# Substitutions in a nanobody against a nucleotidyl transferase domain protein

The target, a polymerase nucleotidyl transferase domain-containing protein from Pseudomonadota: MNADDQPALSKSTLLRQLGVSERDIEDVCSQYGIKRLTVFGSAARGEMRPDSDVDLMIEYSMNVQPSLGDLAEARDAFMRLFGGRDVDLTTPSILRNPYRRKAIEREKRELYAA

The starting nanobody (VHH): QVQLAETGGGLVQPGGARTLSCAASESGFRILIFGWYRQAPGKPRELVAEINSAGRTRYGDSLKGRFTISRDNAANTVNLQMNNLAPEDTALYYCNAAIVKDYKIKFYWGQGTQVTVSS

Backbone model:
């Protein structure tokens, strides 16, 4: 298998690389009303470097309307959880771009679903 | 780079009214939430109002009824109508926003505009 054909990391390997448990992820997601959390990008491909950001796609429960503070606090909570790494929050709207959709669908890994 | 620019500050008499405006400097992005915060000297920054893309609003506890937030999605602007102003409303008023740019949620603050309520 060459580098272009490598599959996305398993969930257990990804959690280990991020230094977090499923419980850690569940606690943050439930605190902020996040219905679904998906990792993509270099983290999901097993290509993280010490300075890599963690790319997250978040989806909120239909009855949750996050404030600006709620969004900023959730980002900060994930940054702390991932050892201070920067976190890029995105929404499912990123999948409307066909090039990004193709890449993300190939590599994404769901970390949490309520 | 997105920049938020506040206008409309200044000196106003007690009981007076004032509209603050904030404009985002670029196009090609979507503003999820506009907000107004204020900070008086020696006090922590506090929420005045927020409005999301669907028009849902949130106000600071003691400000409801005197202040009204609105947004113009086409112009990427947010307004804060302030009525019946009192000396305790004297503060530096900051616009802020949660913006989707390059599909990422980013947070921006303006530099603030001073509102001073005095006789």
């Amino acid at each position: 298998m060459n580098a272009d054909d490598q599959p996305a990391l398993s969930k257990s390997t990804l959690l280990r690389q991020l230094g977090v448990s499923e419980r850690d992820i569940e606690d943050v997601c439930s605190q902020y009303g996040i219905k679904r959390l998906t990792v993509f990008g270099s983290a999901a491909r097993g290509e993280m470097r010490p300075d890599s950001d963690v790319d997250l796609m978040i989806e909120y429960s239909m009855n949750v309307q996050p404030s600006l503070g709620d969004l900023a606090e959730a980002r900060d909570a994930f940054m702390r959880l991932f050892g201070g790494r920067d976190v890029d929050l995105t929404t499912p709207s990123i999948l409307r771009n066909p090039y990004r959709r193709k890449a993300i669908e190939r590599e994404k890994r769901e970390l949490y679903a309520a | 780079q997105v920049q938020l620019a506040e206008t409309g500050g200044g000196l106003v008499q007690p009981g007076g009214a004032r509209t603050l405006s904030c404009a985002a400097s670029e196009s090609g992005f979507r503003i999820l939430i506009f907000g107004w915060y204020r900070q008086a000297p020696g006090k922590p920054r506090e929420l005045v109002a927020e409005i999301n893309s669907a028009g849902r609003t949130r106000y600071g506890d003691s400000l409801k009824g005197r202040f009204t937030i609105s947004r113009d999605n086409a112009a990427n602007t947010v307004n804060l109508q302030m009525n019946n102003l009192a000396p305790e409303d004297t503060a530096l008023y900051y616009c802020n926003a949660a913006i989707v740019k390059d599909y990422k949620i980013k947070f921006y603050w303006g530099q603030g505009t001073q509102v001073t309520v005095s006789s």

Numbering is sequential along each chain, with no antibody scheme. At one side of the site, target Leu68 lay against binder Ile33, Glu50, Asn96 and Ala98, while CDR2 hydrogen-bonded to target Gln65 and Ser67. CDR3 ran along the target strand containing Asp88 and Leu89, setting binder Tyr103 and Phe107 against neighboring helices.

All complexes here were modeled, so the structures and binding outcomes are predictions, not measurements. Each round was compared with the best design up to that point, called the working design.

## Round 1: I33Y

I33Y in CDR1 was predicted to destabilize the complex and was dropped. Ile33 had rested against target Ser67 and Leu68. Tyrosine kept Leu68, reached Leu71 and hydrogen-bonded to the Pro66 backbone, but lost Ser67. The added bond brought no net gain, perhaps because a compact aliphatic group fits this spot better.

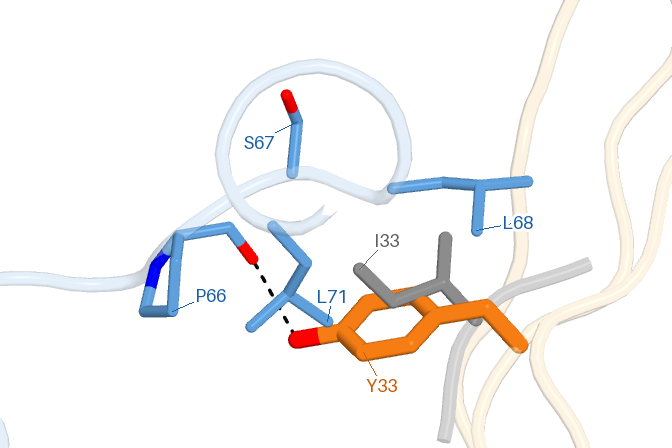
I33Y, with the old side chain in gray, the new one in orange, and target Pro66, Ser67, Leu68 and Leu71 in blue. In every panel, a dashed line is a polar contact in that particular model; the text goes by what most predictions agree on, which may be fewer bonds.

## Round 2: L32M

L32M left predicted stability about the same and was not kept. Neither side chain at this CDR1 position held a target contact. Elsewhere, binder Tyr37 gained hydrogen bonds to target Ser67 and the Leu68 and Gly69 backbones. Binder Ile33 lost contact with Ser67, Arg58 lost its hydrogen bond there, and Arg56 left target Gln65. These shifts may have canceled out.

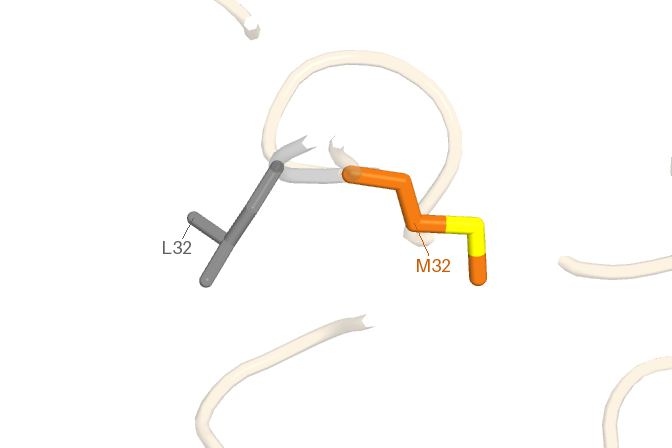
L32M, with the old binder laid onto the new pose and no target residue close enough to draw.

## Round 3: N96F/D102Y

N96F/D102Y in CDR3 was predicted to destabilize the complex severely and was discarded. Asn96 had sat against target Leu68, while Asp102 only grazed target Arg100. The variant could not be placed reliably, so its contacts are unknown. A phenyl ring might crowd Leu68, but neither substitution was tested alone.

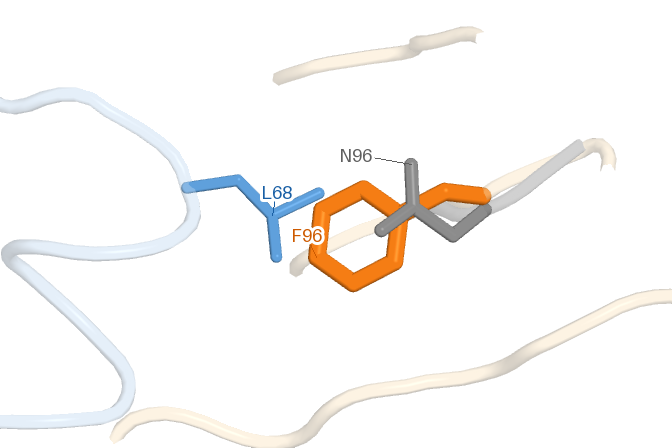
N96F beside target Leu68, with the variant laid onto the earlier design's pose.

## Round 4: Y103A/F107L

Y103A/F107L lowered the predicted stability, so both CDR3 aromatics stayed. Tyr103 had covered target Ser93, Ile94, Asn97 and Arg100. Alanine retained only Ile94 of these, though it added a backbone hydrogen bond with Thr91. Leu107 kept Phe107's contacts with target Leu71 and Ala72 but missed Arg75. Binder Asp102 also gained a backbone hydrogen bond to Arg100. The new bonds apparently could not replace the lost ring surface.

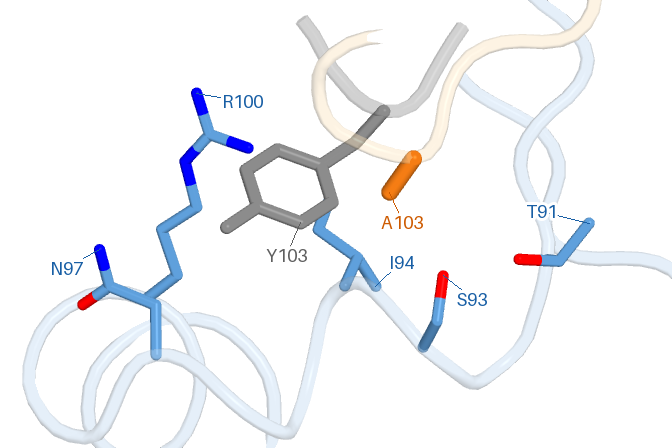
Y103A with target Thr91, Ser93, Ile94, Asn97 and Arg100.

## Round 5: R56S/Y103R

A large destabilization was predicted for R56S/Y103R, and it was rejected. Ser56 in CDR2 lost the contact that arginine had made with target Gln65. Arg103 still lay against target Ile94 and Arg100, but gave up Ser93 and Asn97 and brought its positive charge close to that of Arg100. Repulsion is a plausible cause, although the loss at position 56 may have contributed.

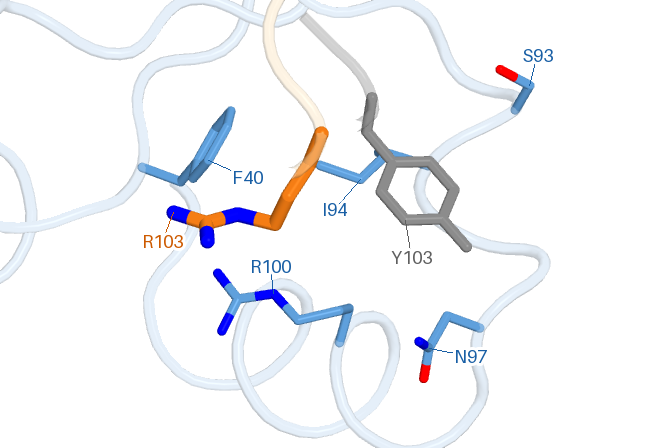
Y103R with target Phe40, Ser93, Ile94, Asn97 and Arg100.

## Round 6: I105V/F107Y

I105V/F107Y was predicted to destabilize the complex greatly and went no further. Ile105 had engaged target Leu89 through both packing and a backbone hydrogen bond, and Phe107 had lain across target Leu71, Ala72 and Arg75. No dependable binding geometry emerged for the variant. Valine removes a carbon and tyrosine adds a hydroxyl, so this largely hydrophobic patch may demand a close fit at one or both positions.

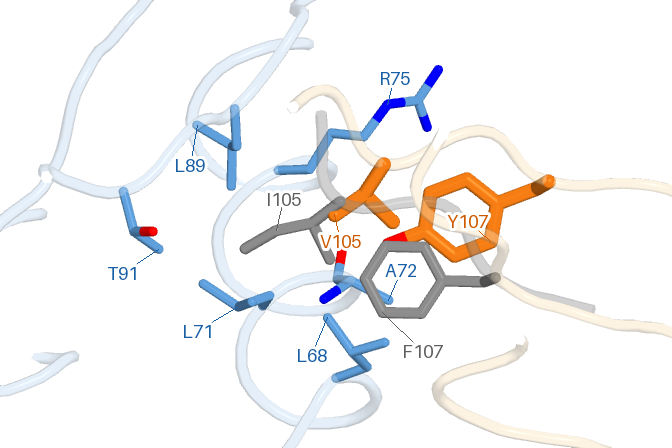
I105V and F107Y with target Leu68, Leu71, Ala72, Arg75, Leu89 and Thr91.

## Round 7: I31V/R56N

I31V/R56N was predicted to stabilize the complex and became the working design. Position 31 in CDR1 had no lasting target contact before or after. Arg56 had simply leaned on target Gln65, whereas Asn56 hydrogen-bonded to it. Amides pair well because each can donate and accept hydrogen bonds. That is a likely source of the gain, though I31V cannot be excluded.

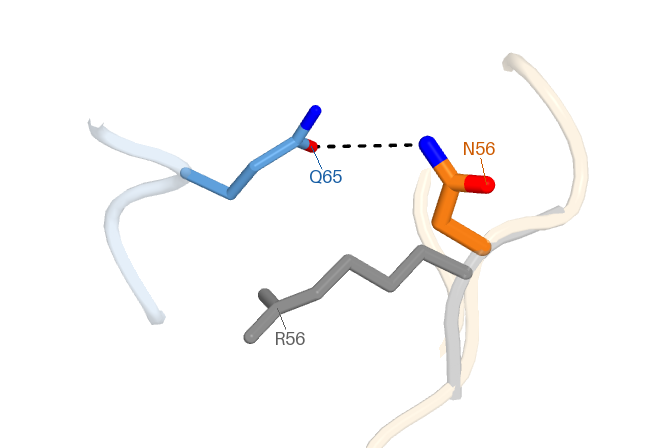
R56N beside target Gln65.

## Round 8: L32I/A98S

With L32I/A98S, predicted stability fell sharply, and the pair was dropped. Leu32 had no regular target partner, while Ala98 had touched target Leu68. The variant's placement was too uncertain to read contacts from. A hydroxyl beside that leucine could be unfavorable, as could a β-branched residue at position 32.

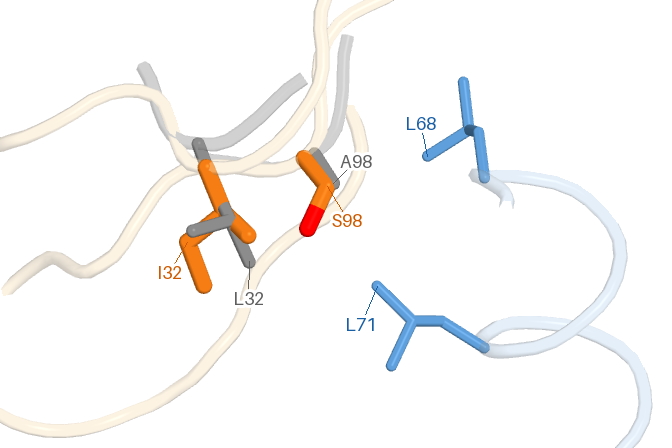
L32I and A98S with target Leu68 and Leu71.

## Round 9: V100I

V100I was predicted to be roughly neutral and was not adopted. Val100 in CDR3 had made no consistent contact, and isoleucine only brushed target Thr91, probably too lightly to matter.

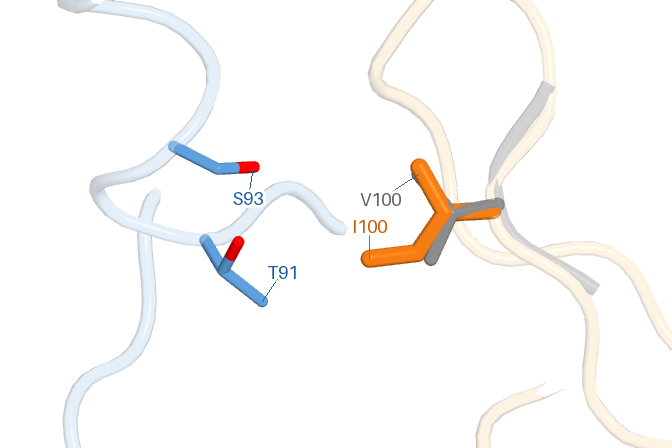
V100I with target Thr91 and Ser93.

## Round 10: G55R

G55R made little difference to predicted stability, so glycine stayed. Neither residue engaged the target from this CDR2 position, which may explain why so much added bulk and charge was tolerated.

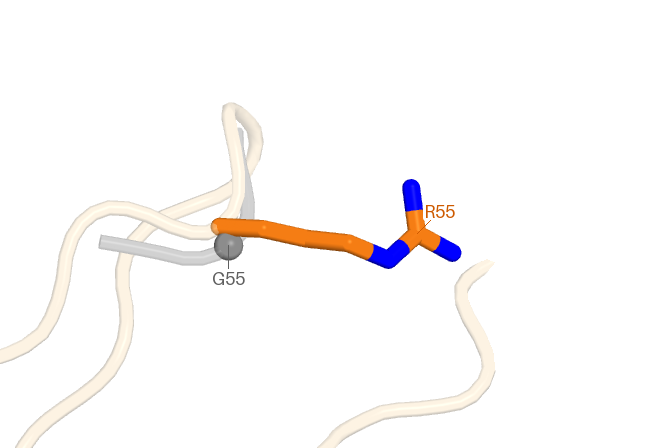
G55R, with no target residue near enough to show.

## Round 11: A97M/I105W

A97M/I105W was predicted to destabilize the complex strongly and was set aside. Position 97 only skimmed target Leu68 in either form. Trp105 kept the backbone hydrogen bond with target Leu89, but its side chain lay against Leu71 instead. Binder Tyr37 gained a hydrogen bond to the target Gly69 backbone, and binder Lys104 a salt bridge with target Asp55.

Meanwhile, binder Ile33 and Glu50 lost their packing against target Ser67 and Leu68, respectively, and Asn56 lost its bond to target Gln65. The added bulk may have shifted the whole nanobody.

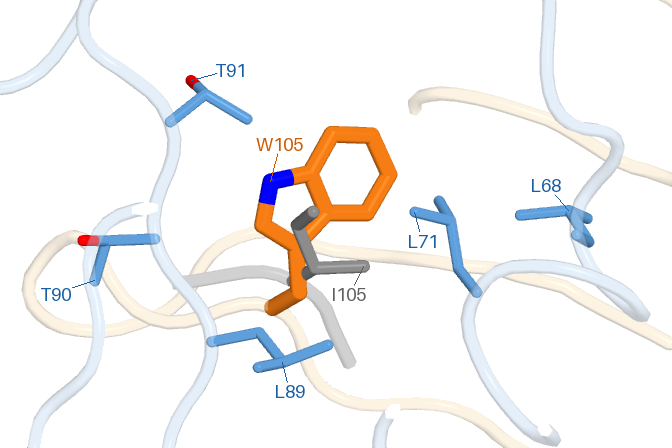
I105W with target Leu68, Leu71, Leu89, Thr90 and Thr91.

## Round 12: L32P

L32P gave a far less stable complex in the prediction and was rejected. Contacts do not explain this, since neither residue held one with the target. Proline restricts the backbone and lacks an amide hydrogen, so it may have disturbed the segment supporting binder Ile33.

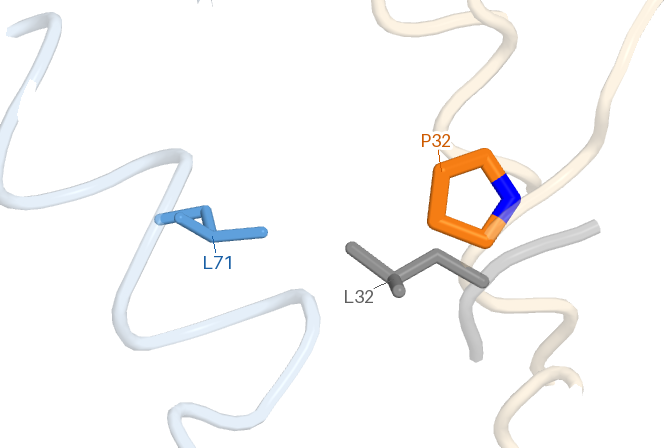
L32P with target Leu71.

## Round 13: A98I

A98I was predicted to destabilize the complex drastically, and alanine was retained. Its methyl group had met target Leu68, while the isoleucine variant yielded no trustworthy arrangement. There was probably too little room for a larger, branched side chain.

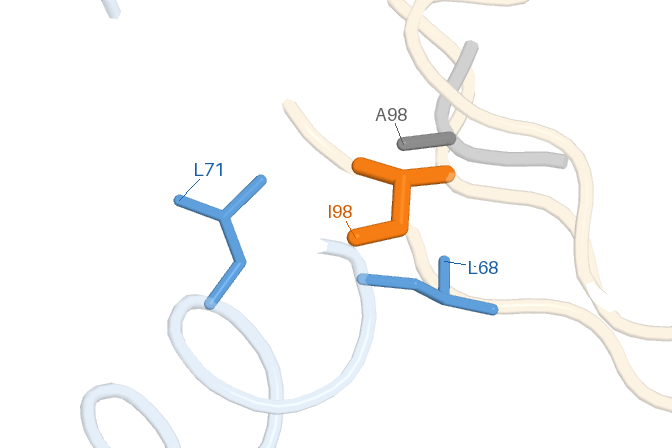
A98I with target Leu68 and Leu71.

## Round 14: F29I

F29I was predicted to stabilize the complex and joined I31V/R56N in the working design. Neither side chain maintained a target contact, so the contacts offer no explanation. An indirect effect on the shape of CDR1 is possible.

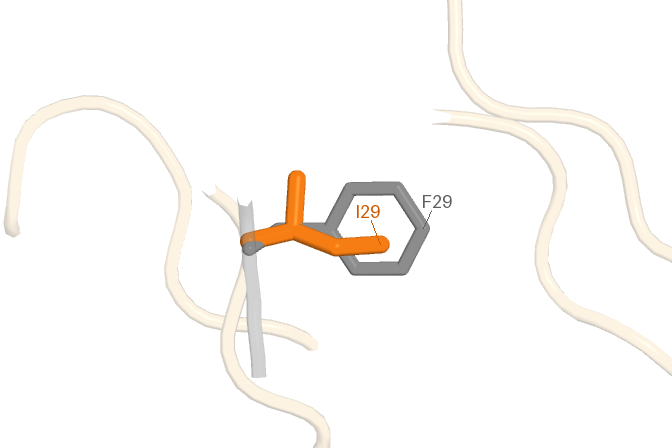
F29I, with no target residue within drawing distance.

## Round 15: G55R

G55R, now alongside F29I, again left predicted stability essentially unchanged and was not carried forward. As before, neither glycine nor arginine found a lasting partner on the target.

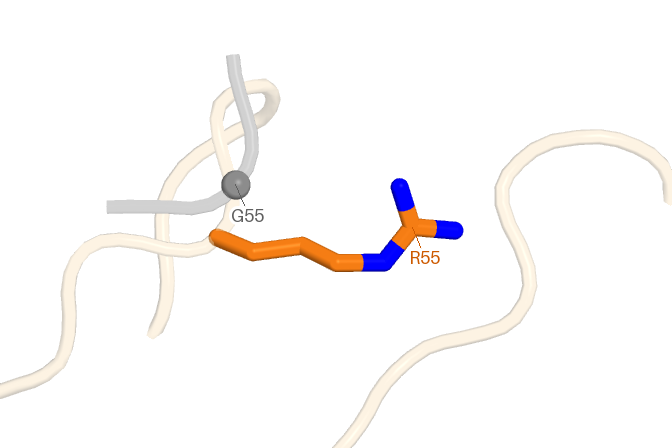
G55R, with no target residue close enough to appear.

## Round 16: R30T/S53K

R30T/S53K was predicted neither to stabilize nor to destabilize the complex appreciably, so the working design stood. Thr30 lost the hydrogen bond that Arg30 had made to target Ser93, position 53 stayed clear of the target, and binder Tyr103 picked up target Thr90. Either that bond was worth little or the other changes offset its loss.

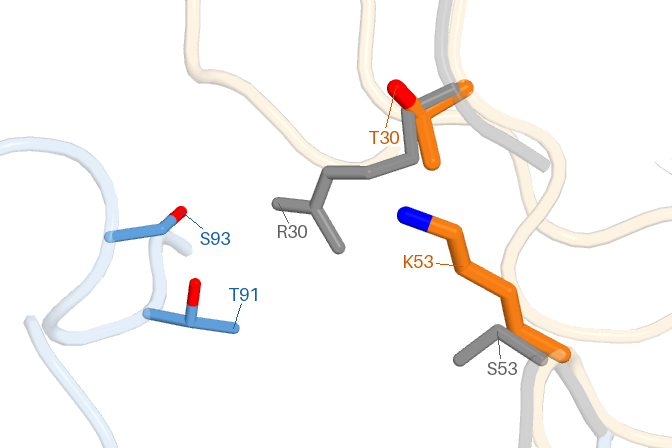
R30T and S53K with target Thr91 and Ser93.

## The final design: F29I/I31V/R56N

The best design overall: QVQLAETGGGLVQPGGARTLSCAASESGIRVLIFGWYRQAPGKPRELVAEINSAGNTRYGDSLKGRFTISRDNAANTVNLQMNNLAPEDTALYYCNAAIVKDYKIKFYWGQGTQVTVSS

Together, these substitutions were predicted to stabilize the complex relative to the start, and the interface was modeled with confidence. Of the changed residues, only Asn56 consistently contacted the target.

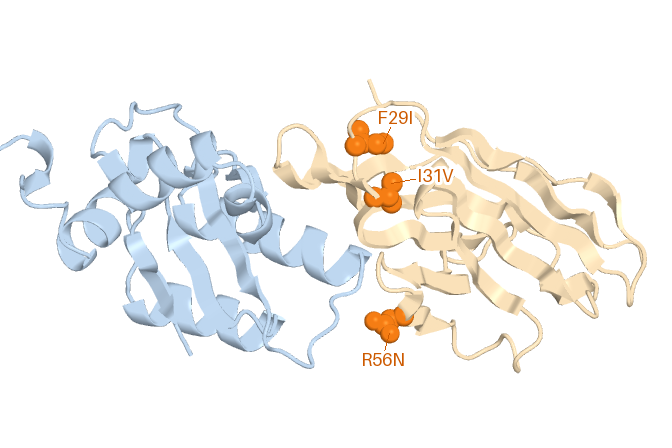
The whole final complex, with the target in pale blue, the binder in pale orange and the F29I/I31V/R56N side chains as orange spheres.

## What this target wants from a binder

The predictions favor a CDR3 that follows the target strand, with Ile105 packed and backbone-bonded to target Leu89, and Lys104 and Lys106 forming salt bridges with target Asp88, although neither lysine was varied. They also favor an aromatic on each flank: Tyr103 against target Ile94 and Arg100 with a hydrogen bond to Asn97, and Phe107 across target Leu71, Ala72 and Arg75. The evidence for positions 103, 105 and 107 came entirely from paired substitutions.

Around target Leu68, the models prefer compact binder residues (Ile33, Asn96 and nearby Ala98), with Glu50 bonding to the leucine's backbone. The adjacent target loop suits polar partners, namely binder Asn52 and Asn56 for Gln65, and Arg58 for Ser67. Away from the contacts, isoleucine was favored over phenylalanine at binder position 29.

The predictions argue against extra bulk at binder positions 33 and 98, and against proline at 32. Less directly, they discourage large rings at 96 or 105, serine at 98, a positive charge facing target Arg100, and trimming the two aromatics.